Interviewer: The target is a DUF4258 domain-containing protein from Eubacteriales, possibly just one domain of it. Its site mixes greasy methionines, leucines and tyrosines with lysines, arginines and a glutamate. How does an antibody Fv cover the oily parts while accommodating the charges?

The target sequence is: MNTDPQTENSMEEDKEAKPEIAVTDHAYMRIKKRMGLSREAAVRMAEKAFDGGISHSETSGRLAKYIARKSLEYKKSGTRIVIYGEMVYCFCGARSTGRGGPSGILVTVWYIPNNLKKNVLGLQKRKSSNLNRIS

The starting design is: VH: QVQLVQSGAEVRKPGASVKVSCKASGDILTFFMISWVRQAPGQGLEWMGGIFHMYDIINYAQAFQGRVTITANESTSTAYMELSSLRSEDTAIYYCARYPRDPSDKSYWGAGTLVTVSS VL: DIQMTQSPSTLSASIGDRVTITCRASEGIDDFLAWYQQKPGKAPKLLIYKASTLYSGAPSRFSGSGSGTDFTLTISSLQPDDFATYYCQQMGIQPSTFGGGTKLEIK

A model of the two together, with the target as the first chain:
């Protein structure tokens, strides 16, 4: 008489059902060329950016215009541009490949323009402070 | 703009540990990778390890695995390198450095920290 | 770890000479190779980045070439300021590694 009670699947598996982020060969090679990092490290970078990156809706002024312009260059099938650290990340969504596909695919990265780094720094600090408020 | 300021010279006995600091000013440490490179008197450059704090990436050279610990403190924009079980051959100048990311970027090196291990 | 074999370890040359220094990587590192100049008591100075890109402010008499495993630093016409020790560093795969160095001495 041992029907498995509902395993913690719905509770613990929700916690462990993190978005799976894939990195294209192109994006990996750009990270490697710039930083000398492994593919595993590139995936970690993409995951951090996907989870905590500055989205277009969080930007204003010159930075928002820049992101809008870049979005037009890559605007296909659900492209998402985020800023994390000194880099800009361009993700596209997985096609409807079923429930097992990656949540996002990092297509390319590039360094934020020097004249916008100050704007990014300010937003990065604000975003970190808001997250700390919640915890 | 970016400047890497290292802690002062240290003297230690064999078997002790030493912790050298590297403060990144003018920018935030978390935005770039900091590497540690040492040079014993009359010898070549030796890469020890590096940290990219924003991404939780830490790498060590095989020769130092198990003896070196590299950490960072985001609030003070400071990286640290701790070397344990010191020997006389660990006497060296210890540098922190940041690689350029592209041709428009700059190479930054700290001035170095002399660590002397003597009995 | 990738091993970098740099040669020669010591090189004697005269002002005006064309000088070449080589590095060989134990595995392919594409073009992820840097060259540094170091003078006594000073931190290294970057000369060449990505095998062949001259770092801003480095004298144009320095050039780099190579890809894969074999790399060369060339000084086209040696100047008095060029007597120093030179190092290569691979930056393509962590952990990074340096070559053993080449001390360039006046003949």
């Amino acid at each position: 008489m041992n029907t498995d009670p509902q395993t913690e699947n719905s509770m613990e598996e929700d916690k462990e059902a993190k978005p799976e982020i894939a990195v294209t060969d192109h994006a990996y090679m750009r990270i490697k060329k710039r930083m000398g990092l492994s593919r595993e490290a590139a995936v970690r970078m993409a995951e951090k950016a996907f989870d905590g990156g500055i989205s277009h809706s969080e930007t204003s002024g010159r930075l928002a215009k820049y992101i809008a312009r870049k979005s037009l260059e890559y605007k296909k099938s659900g492209t998402r541009i985020v800023i994390y650290g000194e880099m800009v990340y361009c993700f596209c969504g997985a096609r409807s490949t079923g429930r097992g596909g990656p949540s996002g695919i990092l297509v390319t990265v590039w360094y934020i323009p020097n004249n916008l780094k100050k704007n990014v720094l300010g937003l990065q600090k604000r975003k970190s402070s808001n997250l700390n408020r919640i915890s | 703009q970016v400047q890497l300021v290292q802690s002062g010279a240290e003297v230690r006995k064999p078997g002790a540990s030493v912790k050298v600091s590297c403060k990144a000013s003018g920018d935030i440490l978390t935005f770039f990778m900091i590497s540690w490179v040492r040079q014993a008197p009359g010898q070549g450059l030796e890469w020890m390890g590096g940290i990219f704090h924003m991404y939780d990436i830490i790498n060590y050279a095989q020769a130092f695995q198990g003896r070196v610990t590299i950490t960072a403190n985001e609030s003070t924009s400071t990286a640290y390198m701790e070397l344990s079980s010191l020997r006389s051959e660990d006497t060296a100048i210890y540098y922190c450095a940041r690689y350029p990311r592209d041709p428009s970027d700059k190479s930054y090196w700290g001035a170095g920290t002399l660590v002397t291990v003597s009995s | 770890d990738i091993q970098m074999t740099q040669s020669p370890s010591t090189l004697s040359a005269s002002i005006g000479d064309r000088v070449t220094i080589t590095c060989r990587a134990s595995e392919g590192i594409d073009d992820f190779l840097a060259w540094y100049q170091q003078k006594p008591g000073k931190a290294p100075k970057l000369l060449i980045y990505k095998a062949s890109t001259l770092y801003s402010g480095a004298p144009s008499r320095f050039s780099g070439s190579g890809s894969g495993t074999d790399f060369t630093l060339t000084i086209s016409s040696l100047q008095p300021d060029d007597f120093a020790t030179y190092y290569c560093q691979q930056m393509g795969i962590q952990p990074s590694t340096f070559g053993g160095g080449t001390k360039l001495e006046i003949k």

Designer: Heavy-chain loops cover hydrophobic patches around target M35, Y84 and L121 and form salt bridges to target K48 and E86, while the light chain meets target K32, K33 and G36. Numbering is sequential along each chain. All structures here are computer models, and the binding effects are predicted from them, not measured.

Interviewer: In the first trial, do heavy-chain I57D and D102K with light-chain G92D hurt or help binding?

Designer: They hurt badly, by prediction. Heavy-chain I57 packs against target L37 and A41, while the other replaced residues only graze the target. The variant has no reliable pose. Aspartate probably suits that nonpolar patch poorly, but the replacements cannot be judged separately.

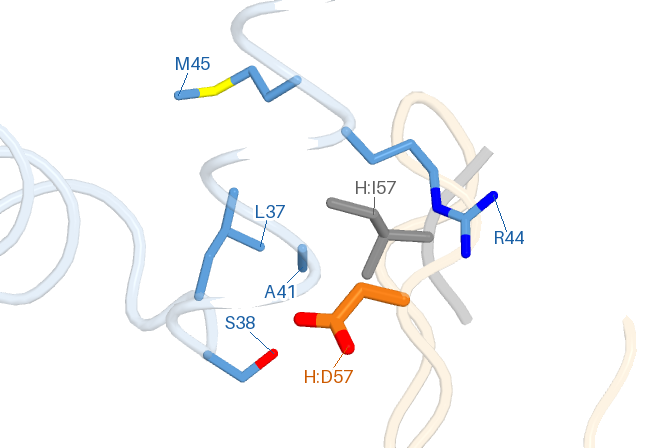
Heavy-chain I57D near target L37 and A41, with the old side chain gray, the new one orange and target residues blue. Dashes in these pictures mark polar contacts in a single prediction; the discussion ignores those that don't recur across predictions.

Interviewer: Is heavy-chain I28R with light-chain Y49N and I93W likely to be harmful?

Designer: Yes, likely very harmful. Heavy-chain I28 rests on target L121 and K125; light-chain I93 hardly makes contact, and Y49 makes none consistently. No dependable pose emerges. Arginine beside a lysine could be repelled, though that is only one candidate cause.

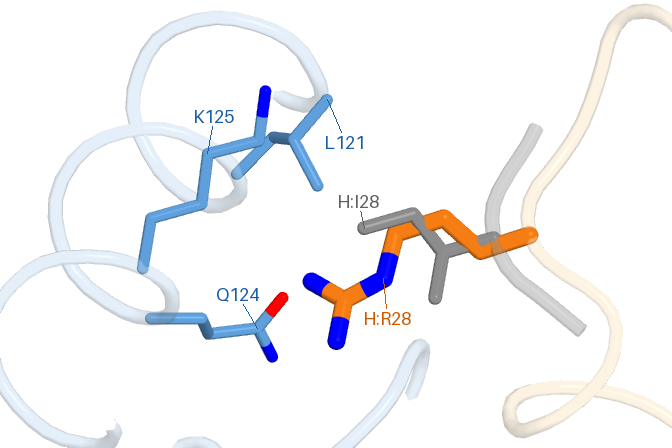
Heavy-chain I28R beside target L121, Q124 and K125.

Interviewer: With heavy-chain F31G alone, would you call the binder stronger or weaker?

Designer: Weaker, as modelled. The phenylalanine ring lies across target G85, E86, L121 and Q124, whereas glycine merely brushes G85. The ring apparently supplies packing between a target loop and helix that bare backbone cannot.

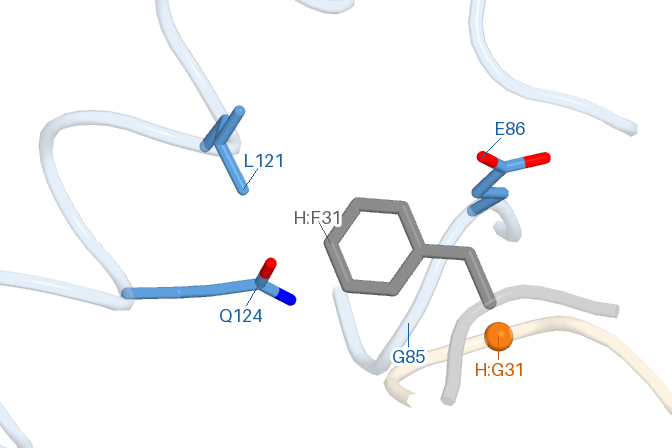
Heavy-chain F31G with target G85, E86, L121 and Q124.

Interviewer: Briefly: heavy-chain F31T and I57V, light-chain G92D, and binding?

Designer: They are predicted to impair it severely, and no convincing pose remains. Threonine and valine shrink side chains that pack around target G85 and L37, respectively. Lost packing is plausible, but the light-chain aspartate may contribute too.

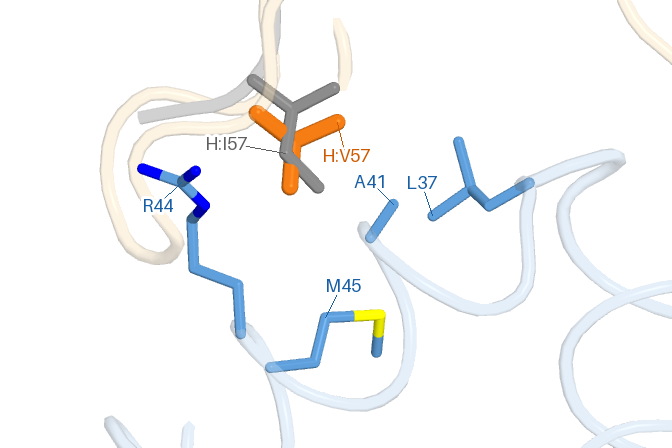
Heavy-chain I57V near target L37 and A41.

Interviewer: Tell me whether the heavy-chain N59E variant gains or loses affinity.

Designer: It loses predicted affinity. The asparagine only skims target L37, yet with glutamate the pose becomes uncertain. A charge beside leucine may be unwelcome, but so light a contact explains little.

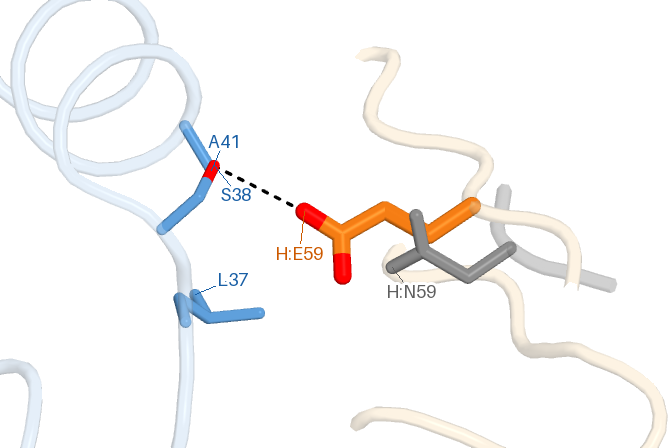
Heavy-chain N59E near target L37, S38 and A41.

Interviewer: Do heavy-chain Y55I, R98S and D102P hurt or help?

Designer: They are expected to hurt greatly, leaving no trustworthy pose. Heavy-chain Y55 packs against target M45, K48 and Y84 and hydrogen-bonds to Y89; isoleucine has neither its ring nor its hydroxyl. The other positions have little or no target contact, but replacing them could reshape the third heavy-chain loop.

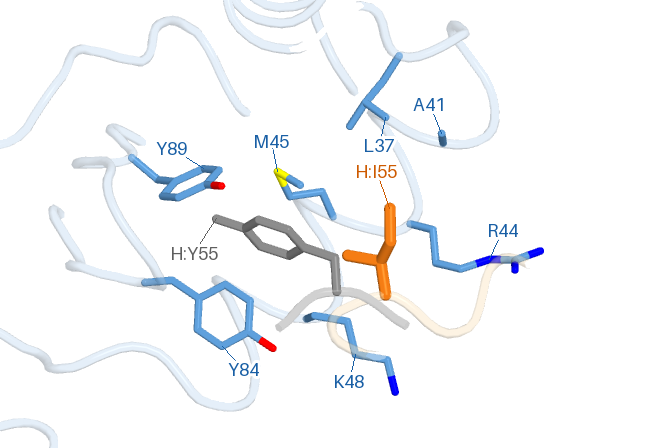
Heavy-chain Y55I among target M45, K48, Y84 and Y89.

Interviewer: Are heavy-chain Y55F, D56Y and R101K likely to be harmful?

Designer: Yes, likely very harmful, with no reliable placement on the target. Phenylalanine lacks the hydroxyl for bonding to target Y89, and tyrosine cannot keep the salt bridge from heavy-chain D56 to target K48. Lysine retains the charge of heavy-chain R101, but perhaps not its fit against target E86 and Y111. Any of these could matter.

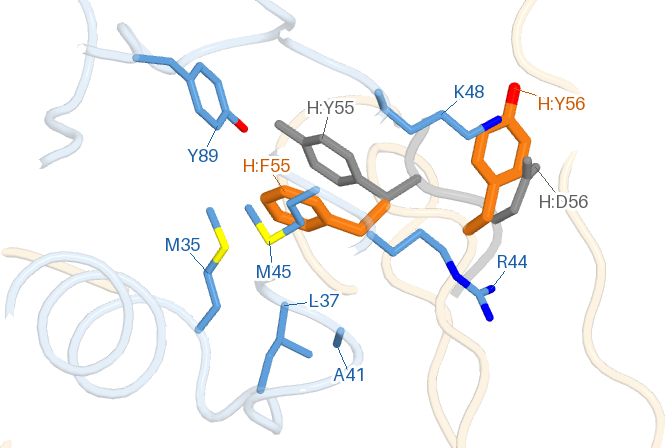
Heavy-chain Y55F and D56Y laid onto the earlier design's pose, near target M45, K48 and Y89.

Interviewer: Would heavy-chain Y55L, I57H and R98K make a stronger or weaker binder?

Designer: Much weaker, in the prediction, and the pose is unresolved. Leucine cannot hydrogen-bond to target Y89, and histidine brings polarity to target L37 and A41. Heavy-chain R98 has no steady contact to lose. The working design is still the starting one.

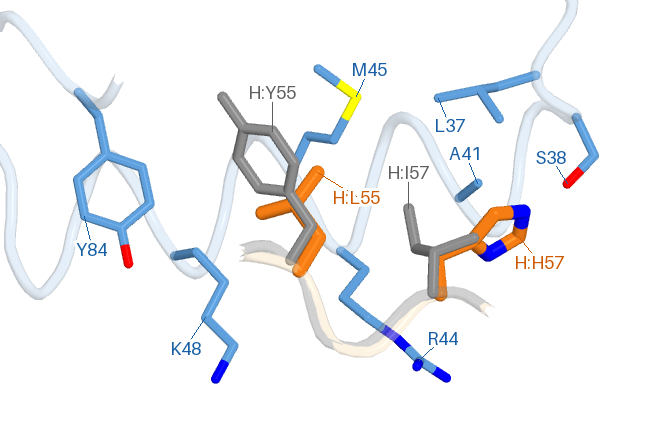
Heavy-chain Y55L and I57H laid onto the earlier design's pose, near target L37, A41, M45 and Y84.

Interviewer: Briefly: heavy-chain M54L and binding?

Designer: It improves predicted binding and enters the working design. Methionine packs against target Y84 and G85, leucine against Y84 alone. The contacts don't explain the gain, though a less flexible hydrophobic side chain may settle against the ring at lower cost.

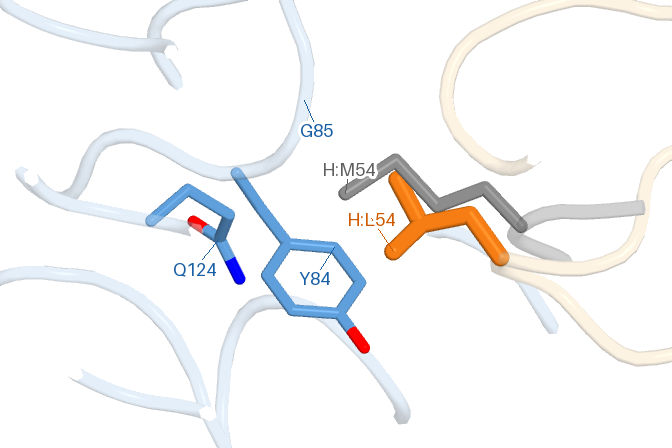
Heavy-chain M54L beside target Y84 and G85.

Interviewer: Does the light-chain G92Y variant gain or lose affinity?

Designer: It gains computed affinity, so the working design keeps this too. Glycine scarcely reaches target G36. Tyrosine packs against target K32 and makes a backbone hydrogen bond with it, while heavy-chain M33 gains packing on target M35. An aromatic ring can lie along lysine's hydrocarbon stem, which may explain the benefit.

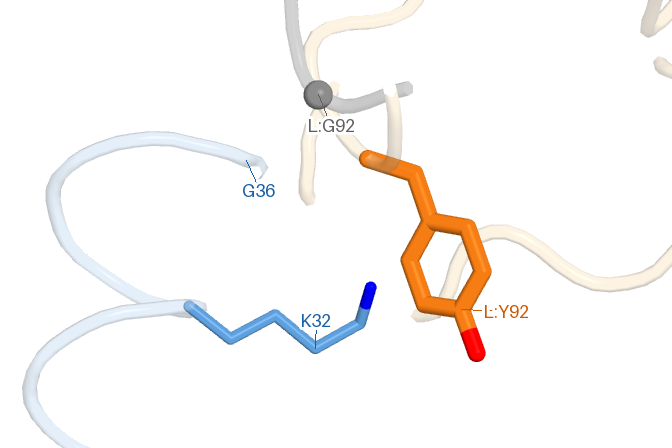
Light-chain G92Y with target K32 and G36.

Interviewer: Does heavy-chain L54Y hurt or help?

Designer: It hurts heavily, according to the model. Tyrosine keeps leucine's contact with target Y84, adds G85 and Q124, and hydrogen-bonds to Q124. But heavy-chain Y55 loses its bond to target Y89 and its packing on K48, gaining a backbone bond to K48 and contact with M35. Heavy-chain M33 leaves target M35, and heavy-chain F52 reaches target L37. I infer that the new contacts come at the price of a poorer fit nearby.

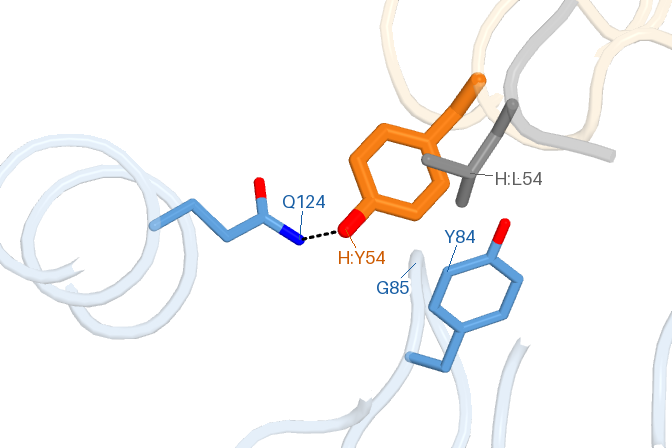
Heavy-chain L54Y with target Y84, G85 and Q124.

Interviewer: Are heavy-chain I28L, L54W and Y55W likely to be harmful?

Designer: Yes, likely harmful. Heavy-chain L28 loses the hold on target L121 and K125. Heavy-chain W54 trades packing on target Y84 for a backbone hydrogen bond and reaches G85 and Q124, while heavy-chain F31 loses Q124. Heavy-chain W55 still bonds to target Y89 but packs on M35 in place of K48. The larger rings may displace their neighbours, though the loss at position 28 could matter as much.

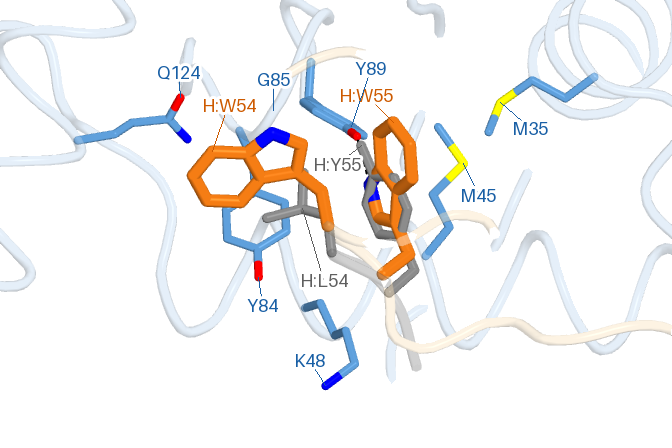
Heavy-chain L54W and Y55W among target M35, Y84, Y89 and Q124.

Interviewer: With heavy-chain F52K and Y55W plus light-chain I93Y, is the binder stronger or weaker?

Designer: Far weaker, by prediction, without a credible pose. In the working design, heavy-chain F52 packs on target M35 and light-chain I93 on target S38. Tryptophan at heavy-chain 55 allows a pose in the previous trial, so I suspect the lysine against methionine, without excluding the light-chain tyrosine.

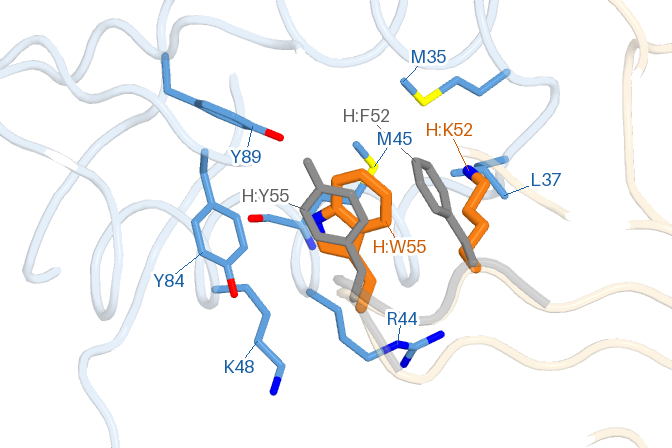
Heavy-chain F52K and Y55W laid onto the earlier design's pose, near target M35, M45 and Y89.

Interviewer: Briefly: heavy-chain I28H, D56Y and I57E, and binding?

Designer: They impair modelled binding sharply, and the pose is again uncertain. Polar side chains replace the isoleucines facing target L121 and L37, and target K48 loses its acidic partner. Each is a plausible cost, but none is tested alone.

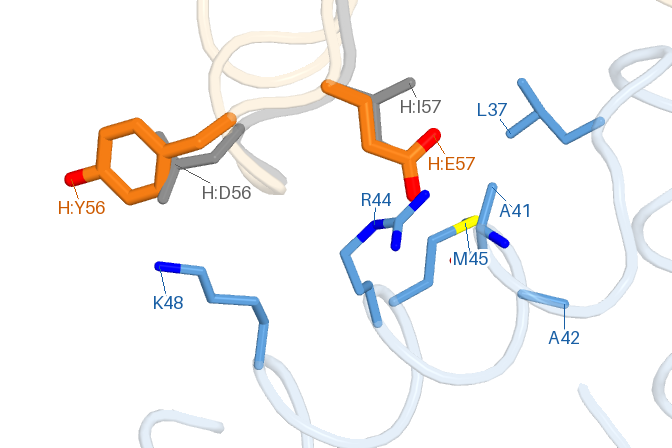
Heavy-chain D56Y and I57E laid onto the earlier design's pose, near target L37, A41 and K48.

Interviewer: Tell me whether light-chain Q94E gains or loses affinity.

Designer: Neither; predicted affinity is about unchanged. Both residues hydrogen-bond to target G36 backbone to backbone, which presumably makes the side chain less important. Heavy-chain M33 picks up target L37 and heavy-chain S104 bonds to target N114, with no clear benefit. The working design keeps glutamine.

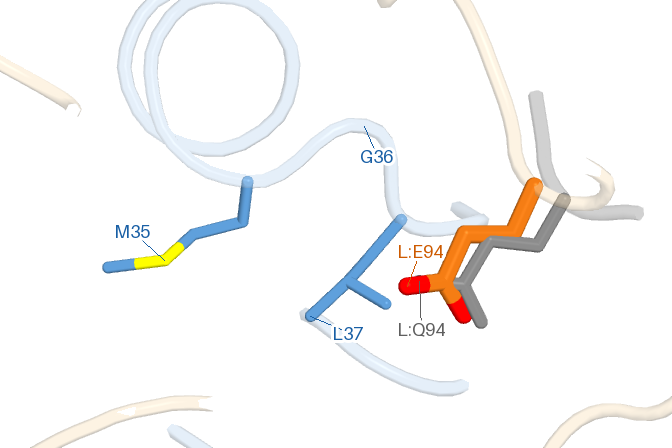
Light-chain Q94E beside target M35, G36 and L37.

Interviewer: Do heavy-chain M33Q with light-chain F32L and I93D hurt or help?

Designer: They help, as computed, and all join the working design. Where heavy-chain M33 packs on target M35, glutamine hydrogen-bonds to that residue's backbone and packs on L37. Light-chain L32 preserves the packing on target K32 and K33, while light-chain D93 gives up target S38 and only grazes K32 and G36.

Nearby, heavy-chain Y99 bonds to the backbone of target G36, and light-chain Q94 loses its own bond there. Heavy-chain F52 gains target L37 as heavy-chain I57 loses it. Better pairing with the target backbone may be the advantage, but no single replacement can take the credit.

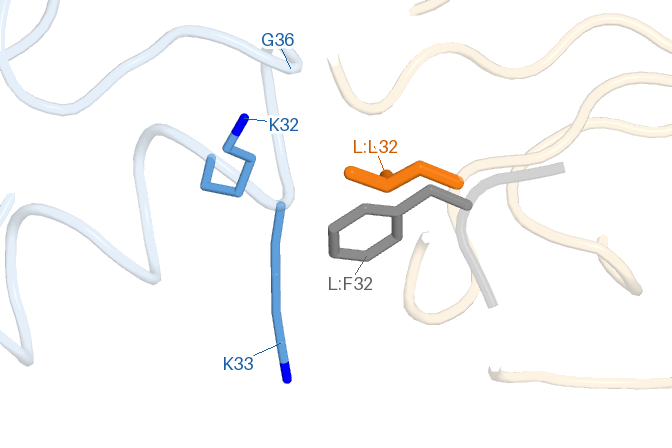
Light-chain F32L beside target K32, K33 and G36.

Interviewer: Which design is best overall?

Designer: That last one, carrying heavy-chain M33Q and M54L with light-chain F32L, G92Y and I93D. Its predicted binding is far better than the starting design's, and its interface is modelled with confidence.

Its sequence is: VH: QVQLVQSGAEVRKPGASVKVSCKASGDILTFFQISWVRQAPGQGLEWMGGIFHLYDIINYAQAFQGRVTITANESTSTAYMELSSLRSEDTAIYYCARYPRDPSDKSYWGAGTLVTVSS VL: DIQMTQSPSTLSASIGDRVTITCRASEGIDDLLAWYQQKPGKAPKLLIYKASTLYSGAPSRFSGSGSGTDFTLTISSLQPDDFATYYCQQMYDQPSTFGGGTKLEIK

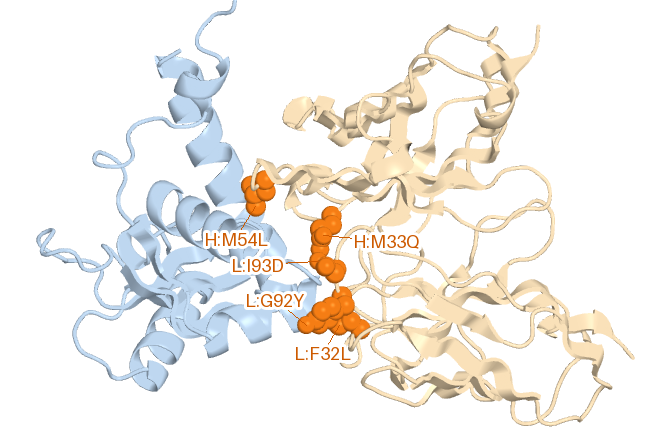
The whole final complex, with the target pale blue, the binder pale orange and side chains that differ from the start as orange spheres.

Interviewer: So what does this target want from a binder?

Designer: The predictions favor hydrophobic packing bordered by matched charges. On the heavy chain, that means a ring at 31 over target G85 and E86, and leucine at 54 against target Y84. The best design also keeps heavy-chain I28, F52 and I57 as nonpolar contacts, and Y55 bonded to target Y89. Heavy-chain D56 pairs with target R44 and K48, and heavy-chain R101 with target E86. The case for these latter positions rests on contacts and combined replacements, so it is less certain.

Around target K32 to L37, the models favor tyrosine at light-chain 92 and, as part of a combination, glutamine at heavy-chain 33, light-chain L32 and light-chain D93. They disfavor stripping the side chain from heavy-chain 31, glutamate at heavy-chain 59, tyrosine at heavy-chain 54 and, more tentatively, charges against the greasy patches. Extra contacts are best avoided when they unseat a well-placed neighbour.